# Substitutions at an antibody interface with a Post-SET domain-containing protein

The starting design is an antibody Fv that sits against a helix and nearby loops of its target, a Post-SET domain-containing protein from Actinomycetota (possibly just one domain of it). All structures and binding effects here are computational predictions, with no experimental measurements behind them.

Target: MNREERIGMNEAVFRDVNERIQDVASAFDLTKEPLDLICECGDASCVERISLTRDEYERVRAESHLFAVASGHVAPDVEEVVETRSGYDVVRKFKGAPAEIAQKTDPRSGS

Starting design: VH: QVQLQQSGPELEKPGASVKISCKASGYTFLISFMNWVKQSHGKSLEWIGLIYPYDGTTSYNQKFRGKATLTVDKSSSTAYMDLLSLTSEDSAVYFCARNQGSLDYFDYWGSGTPVTVSS VL: DIELTQSPAIMSASPGEKVTMTCSASSSVNYVHWYQQKSGTSPKRWIYDTSNLASGVPGRFSGSGSGNSYSLTISSVEAEDDATYYCQQSSSSLFTFGSGTKVEIK

Computed backbone of the complex, before any changes:
Amino acid sequence: MNREERIGMNEAVFRDVNERIQDVASAFDLTKEPLDLICECGDASCVERISLTRDEYERVRAESHLFAVASGHVAPDVEEVVETRSGYDVVRKFKGAPAEIAQKTDPRSGS
Amino acid sequence: QVQLQQSGPELEKPGASVKISCKASGYTFLISFMNWVKQSHGKSLEWIGLIYPYDGTTSYNQKFRGKATLTVDKSSSTAYMDLLSLTSEDSAVYFCARNQGSLDYFDYWGSGTPVTVSS
Amino acid sequence: DIELTQSPAIMSASPGEKVTMTCSASSSVNYVHWYQQKSGTSPKRWIYDTSNLASGVPGRFSGSGSGNSYSLTISSVEAEDDATYYCQQSSSSLFTFGSGTKVEIK
Repeated sequence: MNREERIGMNEAVFRDVNERIQDVASAFDLTKEPLDLICECGDASCVERISLTRDEYERVRAESHLFAVASGHVAPDVEEVVETRSGYDVVRKFKGAPAEIAQKTDPRSGS
Repeated sequence: QVQLQQSGPELEKPGASVKISCKASGYTFLISFMNWVKQSHGKSLEWIGLIYPYDGTTSYNQKFRGKATLTVDKSSSTAYMDLLSLTSEDSAVYFCARNQGSLDYFDYWGSGTPVTVSS
Repeated sequence: DIELTQSPAIMSASPGEKVTMTCSASSSVNYVHWYQQKSGTSPKRWIYDTSNLASGVPGRFSGSGSGNSYSLTISSVEAEDDATYYCQQSSSSLFTFGSGTKVEIK
């Protein structure tokens, strides 16, 4: 298991946390306001929070290999920035092991 | 405060098996990688393998496949290594060592577990 | 597999001397990391990513190198530097260590 695989496994855990945050917000009808989420960069020591609207978050979740990270938290050996927003970046995993791990671990996969 | 507390010394006969433990504290056990390293005769260091505690995924140095088995107990934040079919060549000090996923080095090491296999 | 050859295997130094040890890789690597191990203890992270000192490491230590050739230097040794120093690299899915350089302070 190499560095890119280790990063991908952690990012999948952080994405799962954000899915649970979204589920809770939806259950309490709190989705009109931006979601207060965690950075999905995969660094085990990262404590950064990011704010996304419901529409912004759903655009990230529309593809298994997209993640939302705090500004500048891109891991350039495994992913590229595809969108820069205020307070966060959207990153896309490179093809190969990073993208395969992102797809395999996606809680929304099955379409 | 990161701490890795290993089980005590083992004295075994050839052909036996041994299970050694590494109890972690002071960090998020589930999302940091736990590694095991063999040190023979107080000199050579050899990486044995790693385990990701979140889902139990393992990766081994080919040299140690069939010799070592890595497991975790998530509820106690404890990593284990089983050494099978012991020979005198397995006599060494065994360390657990942590790395964070983005790091290519080990930032914290356990105190070491000496294993002696009598000939 | 990449082999790391450390030289010298053993060296003696007096307090205040400059000490340099080498780590040679069998093929090019991006980074080398260093550990200090005192007799009867576990290794400690010492230098990471070739040249960065870990927290608490004295400024008299430095690391340098690229490609196949890396070094650890102690600008003026002290008695507490008596230890074995190991280099380490990672490539693909393997971690490999050098054989160590034992520094004995007289």

Numbering runs sequentially along each chain, without an antibody scheme. Binder residues are marked HC (heavy chain) or LC (light chain), and unmarked residues belong to the target.

The heavy chain makes most of the contact. CDR-H1 and CDR-H2 cover the target helix around Met9, Asn10 and Val13, while CDR-H3 meets Arg3, Arg6 and Ile7. Both chains touch the target's first residue, Met1.

## CDR-H1 and CDR-H2 near the target's N-terminus

The first design puts tryptophan in place of HC Phe33, which rests against Met1, Arg6 and Met9, and aspartate in place of HC Ser59, which hydrogen-bonds to the Met1 backbone. Predicted affinity rises, and this becomes the current lead. HC Trp33 keeps the old contacts and adds a hydrogen bond to Asn10, plausibly because indole offers a donor that a phenyl ring lacks. HC Asp59 keeps its bond and also lies against Met1, which HC Leu50 no longer touches. Either substitution could account for the gain.

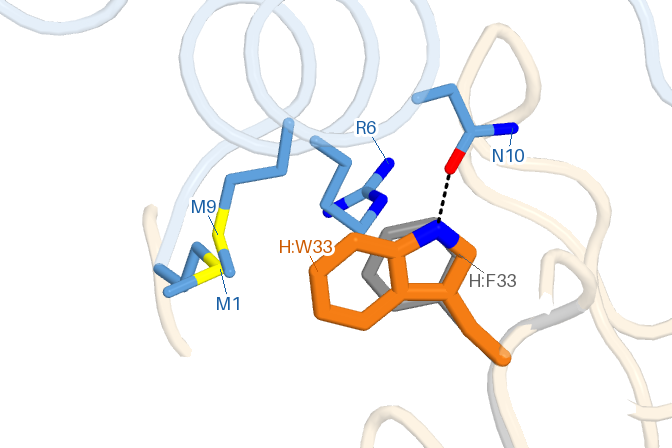
Tryptophan (orange) in place of HC Phe33 (gray), with target Met1, Arg6, Met9 and Asn10 in blue. Dashes in these pictures mark polar contacts in a single prediction; the text goes by what most predictions agree on, which may be fewer bonds.

Next comes asparagine in place of HC Asp55, a CDR-H2 residue that only grazes Met9. The design ranks worse than the current lead. Asparagine makes the same marginal contact, and HC Tyr52 gains a hydrogen bond to the Asn10 backbone. The lost negative charge may matter, but the contacts do not explain the decline.

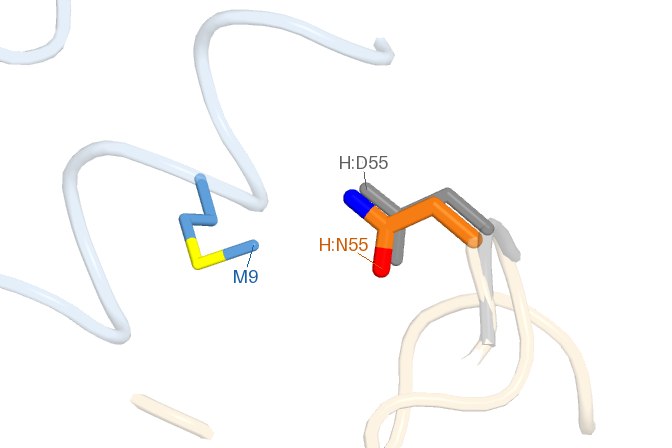
Asparagine in place of HC Asp55, beside target Met9.

Alanine in place of HC Asp59 alters a residue that both touches Met1 and bonds to its backbone. Predicted affinity falls sharply. Alanine hardly reaches Met1, and the bond from HC Trp33 to Asn10 also disappears. A polar side chain here seems to secure the target's N-terminus, perhaps steadying neighboring contacts too.

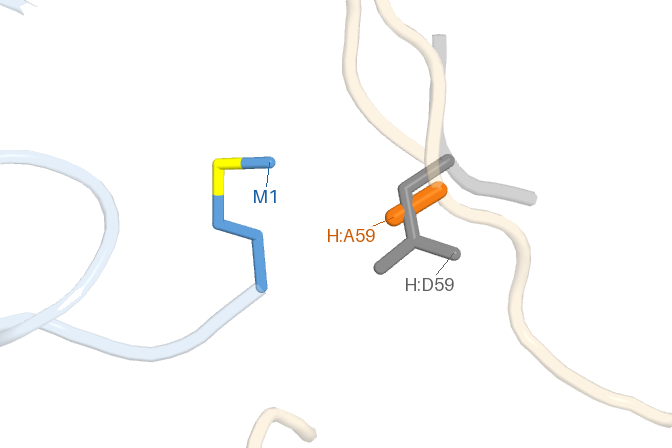
Alanine in place of HC Asp59, beside target Met1.

## Along the target helix

One design combines valine in place of HC Ile31 with aspartate in place of HC Asn99. The isoleucine contacts Val13, Phe14 and Ala44 and bonds through its backbone to Asn10, while the asparagine just brushes Arg6. The result is a poorer predicted binder. Valine preserves those contacts, and new salt bridges join HC Asp99 to Arg6 and HC Asp104 to Arg3. However, HC Gly101 and HC Leu103 lose their backbone bonds to Arg6, suggesting that added charge pairs may not repay a disturbed hydrogen-bond network.

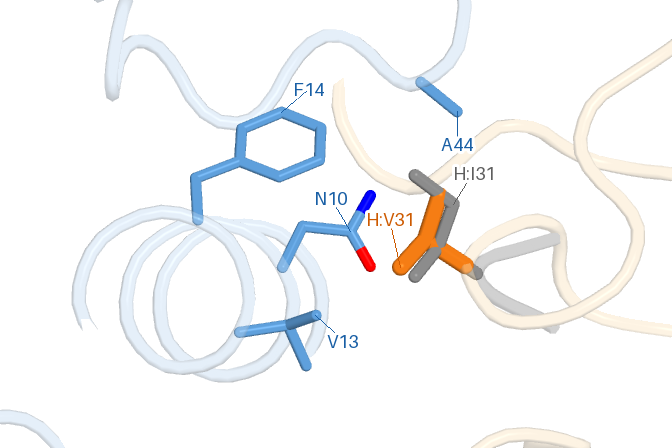
Valine in place of HC Ile31, with target Asn10, Val13, Phe14 and Ala44.

Valine in place of HC Tyr52 is paired with arginine in place of HC Ser102. The tyrosine covers Met9, Asn10 and Val13, hydrogen-bonding to the first two; the serine touches Ile7 and bonds through its backbone to Arg3. Predicted affinity is about unchanged, so the current lead stays. In a shifted pose, valine scarcely meets Val13, while arginine lies along Cys41, Gly42 and Asp43 and bonds to the backbones of His73 and Val74. Gains on the loops may offset losses on the helix.

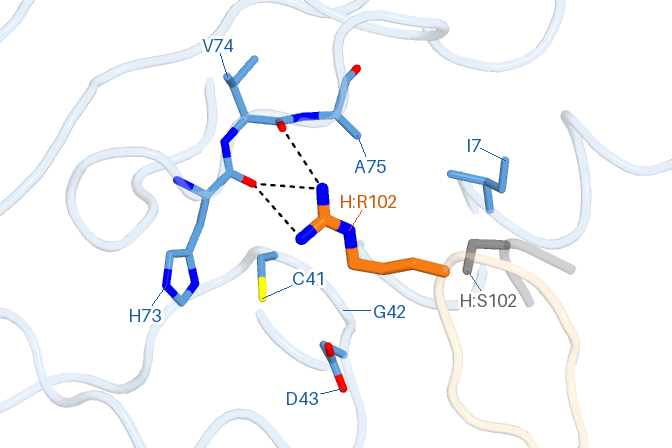
Arginine in place of HC Ser102, with target Ile7, Cys41 to Asp43 and His73 to Ala75.

Within CDR-H2, arginine goes in place of HC Tyr54, which leans on Val13, and proline in place of HC Thr57, which skims Met1 and Met9. By the model, this design is far less likely to bind. No reliable pose emerges, so contacts offer no explanation. Losing the aromatic ring or constraining the backbone with proline could each be costly.

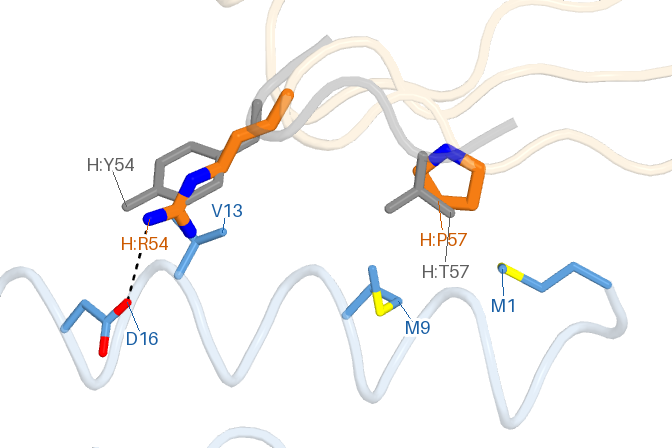
Arginine in place of HC Tyr54 and proline in place of HC Thr57, with target Met1, Met9, Val13 and Asp16.

## CDR-H3 beside target Arg6

HC Gln100 lightly touches Arg6 and Ala44, and the backbone of HC Gly101 bonds to Arg6. With glutamate in place of HC Gln100 and lysine in place of HC Gly101, the design ranks worse. Glutamate finds no stable partner, and lysine forms a salt bridge with Asp43 while giving up the Arg6 bond. That exchange appears unfavorable, although neither substitution is tested alone.

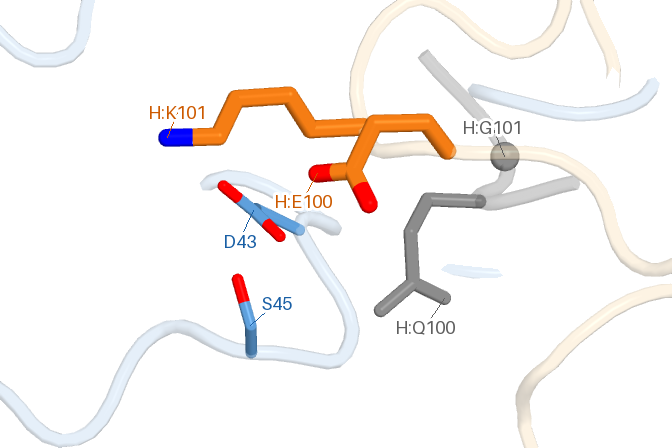
Lysine in place of HC Gly101 and glutamate in place of HC Gln100 near target Asp43 and Ser45, with the old binder overlaid on the new pose.

The same two neighbors of Arg6 next receive small residues: glycine in place of HC Gln100 and alanine in place of HC Gly101. Predicted affinity falls. The new glycine makes no lasting contact, and alanine merely grazes Asp43, without the Arg6 bond. HC Asp104 also loses its salt bridge to Arg6. The loop may have rearranged, with new packing by HC Leu103 failing to compensate.

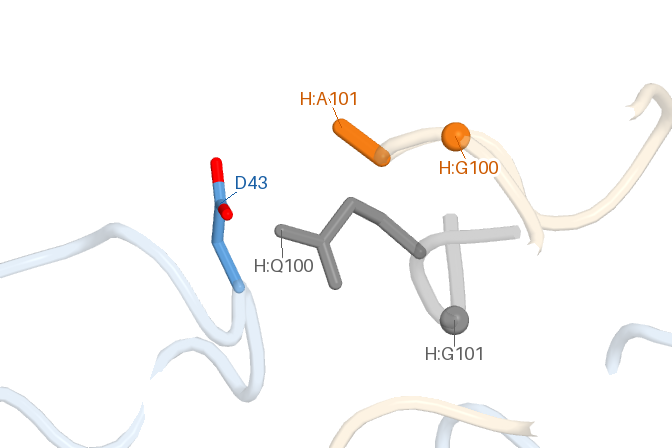
Alanine in place of HC Gly101 and glycine in place of HC Gln100 near target Asp43, with the old binder overlaid on the new pose.

Another design carries only alanine in place of HC Gly101, the backbone partner of Arg6. It is a better predicted binder and becomes the current lead. Alanine now retains the bond and nestles against Arg6, Ile7 and Asn10, its methyl group apparently filling a small gap. The comparison points to HC Gly100 as the previous design's liability, perhaps through added flexibility.

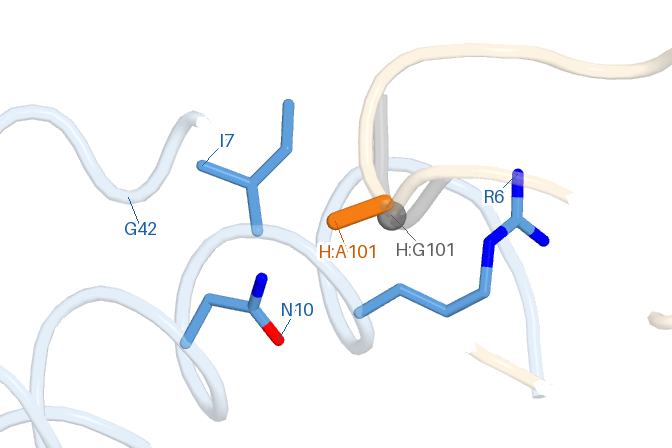
Alanine in place of HC Gly101, with target Arg6, Ile7, Asn10 and Gly42.

## The helix face and adjoining target loops

Proline in place of HC Ile31, the contact for Val13, Phe14 and Ala44, comes with glycine in place of HC Asp104, the salt-bridge partner of Arg6. The design ranks worse than the current lead. Proline keeps the backbone bond to Asn10 but drops Val13, glycine holds no consistent contact, and LC Ser93 loses its bonds to the Met1 and Asn2 backbones. These losses probably outweigh a new bond from HC Tyr54 to Asp16.

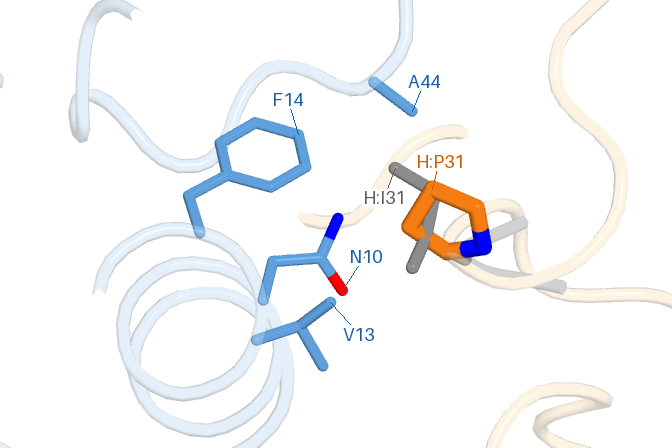
Proline in place of HC Ile31, with target Asn10, Val13, Phe14 and Ala44.

Methionine goes in place of HC Tyr54, against Val13, and leucine in place of HC Ser102, which meets Arg3 and Ile7. Predicted affinity falls steeply. Yet both positions keep their contacts, and leucine adds Asp43, so the contacts leave the drop unexplained. A purely hydrophobic group beside that carboxylate may be unfavorable, or flexible methionine may replace a rigid ring poorly.

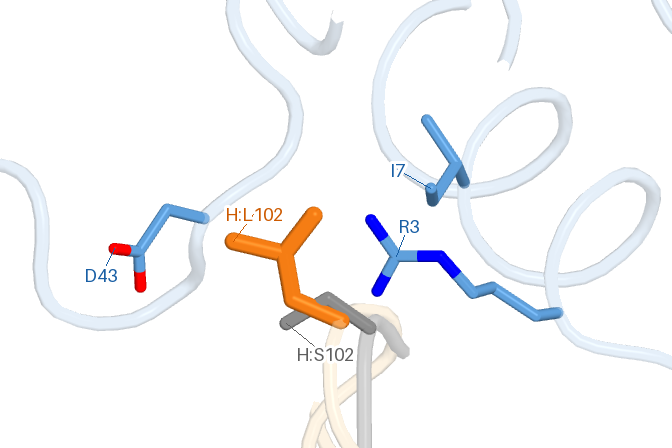
Leucine in place of HC Ser102, with target Arg3, Ile7 and Asp43.

Three substitutions arrive together: lysine in place of HC Ile31, asparagine in place of HC Ser32 and arginine in place of HC Tyr52. The isoleucine and tyrosine cover the helix from Met9 to Phe14, while the serine just reaches Ala44. This is a much poorer predicted binder, and the model cannot place it with confidence. Two added positive charges probably suit this largely hydrophobic patch badly.

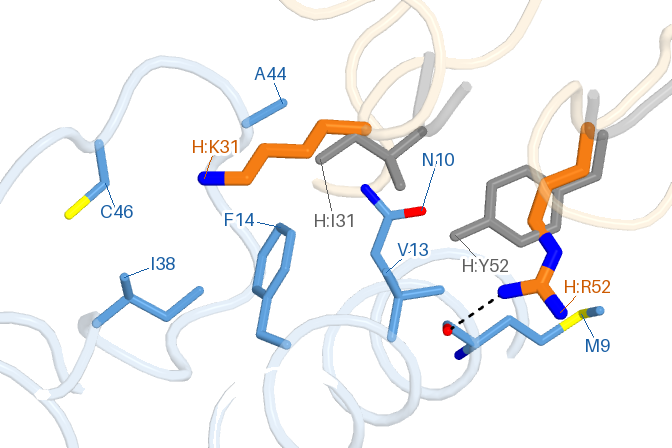
Lysine in place of HC Ile31 and arginine in place of HC Tyr52, with target residues including Met9, Asn10, Val13 and Phe14.

Tryptophan in place of HC Ala101 changes the residue lying against Arg6, Ile7 and Asn10. The design ranks far worse. Tryptophan still touches Ile7 and Asn10 and extends to Gly42 and Asp43, bonding to the Gly42 backbone, but it loses Arg6. The ring is probably too large for the space that accommodates a methyl group.

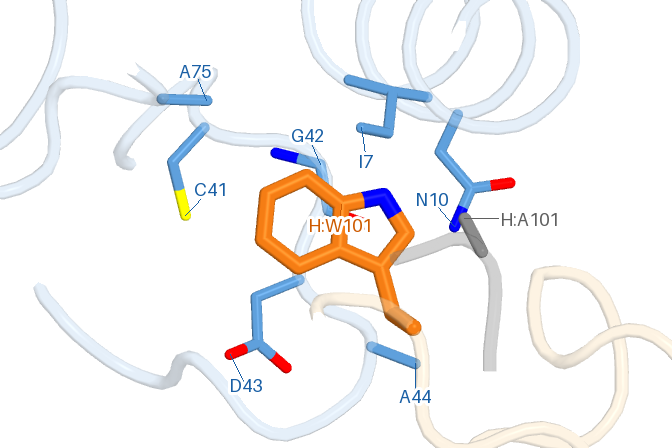
Tryptophan in place of HC Ala101, with target Ile7, Asn10, Cys41 to Ala44 and Ala75.

Tyrosine in place of HC Ser32 is combined with glutamate in place of HC Gln100 and tyrosine in place of HC Ser102. The first two original residues brush Ala44, and the third meets Arg3 and Ile7. By the model, this design is more likely to bind, and it becomes the current lead. HC Tyr32 settles against Ala44, and HC Glu100 bonds to the Ala44 backbone despite lying near the like-charged Asp43. HC Tyr102 keeps the Arg3 bond, spreads across Arg3, Ile7, Cys41 to Asp43 and Ala75, and bonds to the Cys41 backbone. Broader loop coverage likely outweighs a lost bond from HC Tyr52 to Met9, though no single substitution can take the credit.

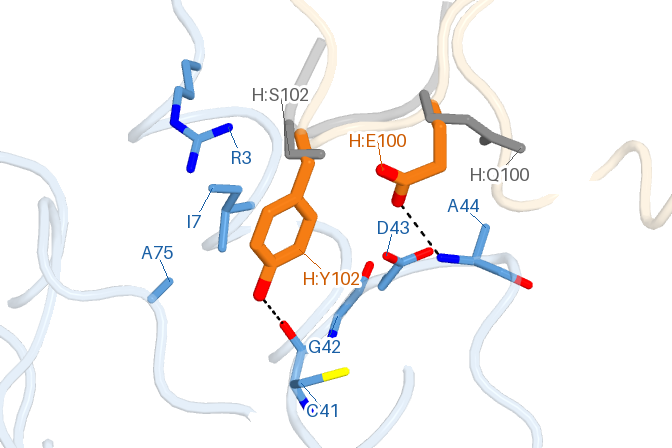
Tyrosine in place of HC Ser102 and glutamate in place of HC Gln100, with target Arg3, Ile7, Cys41 to Ala44 and Ala75.

Another combination puts arginine in place of HC Tyr54, glutamate in place of HC Ala101 and alanine in place of LC Ser93. The tyrosine touches Val13, the original alanine sits beside Arg6, Ile7 and Asn10, and the serine holds Met1. Predicted affinity falls a long way, and there is no dependable pose to inspect. Crowding by glutamate, loss of the ring and removal of the serine hydroxyl are all plausible causes.

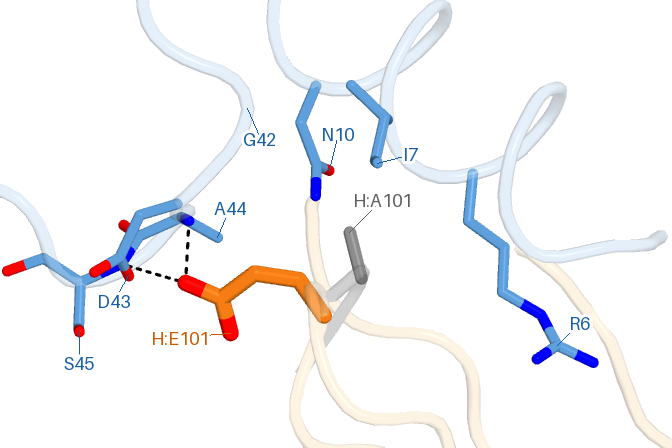
Glutamate in place of HC Ala101, with target Arg6, Ile7, Asn10 and Gly42 to Ser45.

## The whole interface

The best design overall carries the substituted residues HC Tyr32, HC Trp33, HC Asp59, HC Glu100, HC Ala101 and HC Tyr102. It ranks far better than the start, and its interface is predicted with confidence.

Final design: VH: QVQLQQSGPELEKPGASVKISCKASGYTFLIYWMNWVKQSHGKSLEWIGLIYPYDGTTDYNQKFRGKATLTVDKSSSTAYMDLLSLTSEDSAVYFCARNEAYLDYFDYWGSGTPVTVSS VL: DIELTQSPAIMSASPGEKVTMTCSASSSVNYVHWYQQKSGTSPKRWIYDTSNLASGVPGRFSGSGSGNSYSLTISSVEAEDDATYYCQQSSSSLFTFGSGTKVEIK

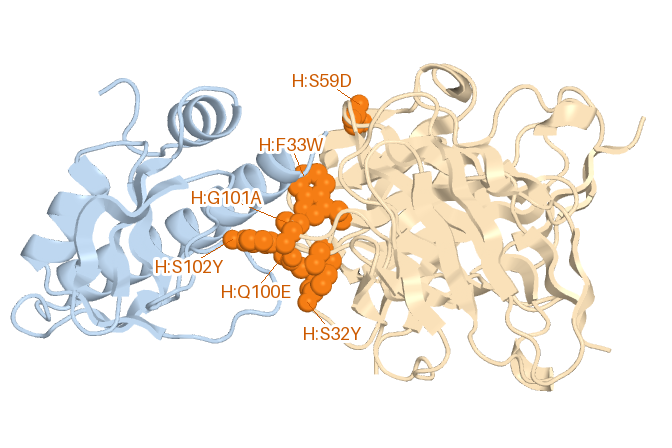
The final complex, with the target pale blue, the binder pale orange and side chains that differ from the start as orange spheres.

The predictions favor a binder that holds target Arg6 through the CDR-H3 backbone and an acidic HC Asp104, with a small alanine at HC position 101. Along the helix, they favor hydrophobic and aromatic residues (HC Ile31, HC Trp33, HC Tyr52 and HC Tyr54), the first three also hydrogen-bonding to Asn10. At Met1 they favor a polar partner, HC Asp59, with LC Ser93 alongside. For the loop from Cys41 to Ala44, they support HC Tyr32, HC Glu100 and HC Tyr102 as a group, combining aromatic surface with hydrogen bonds to the target backbone.

They disfavor bulk at HC position 101, alanine at HC position 59, asparagine at HC position 55 and glycine at HC position 100. Positive charges facing Val13 also look unfavorable, though they appear only alongside other substitutions. In these predictions, no design that gives up a bond to Arg6 ranks better, whatever it gains elsewhere.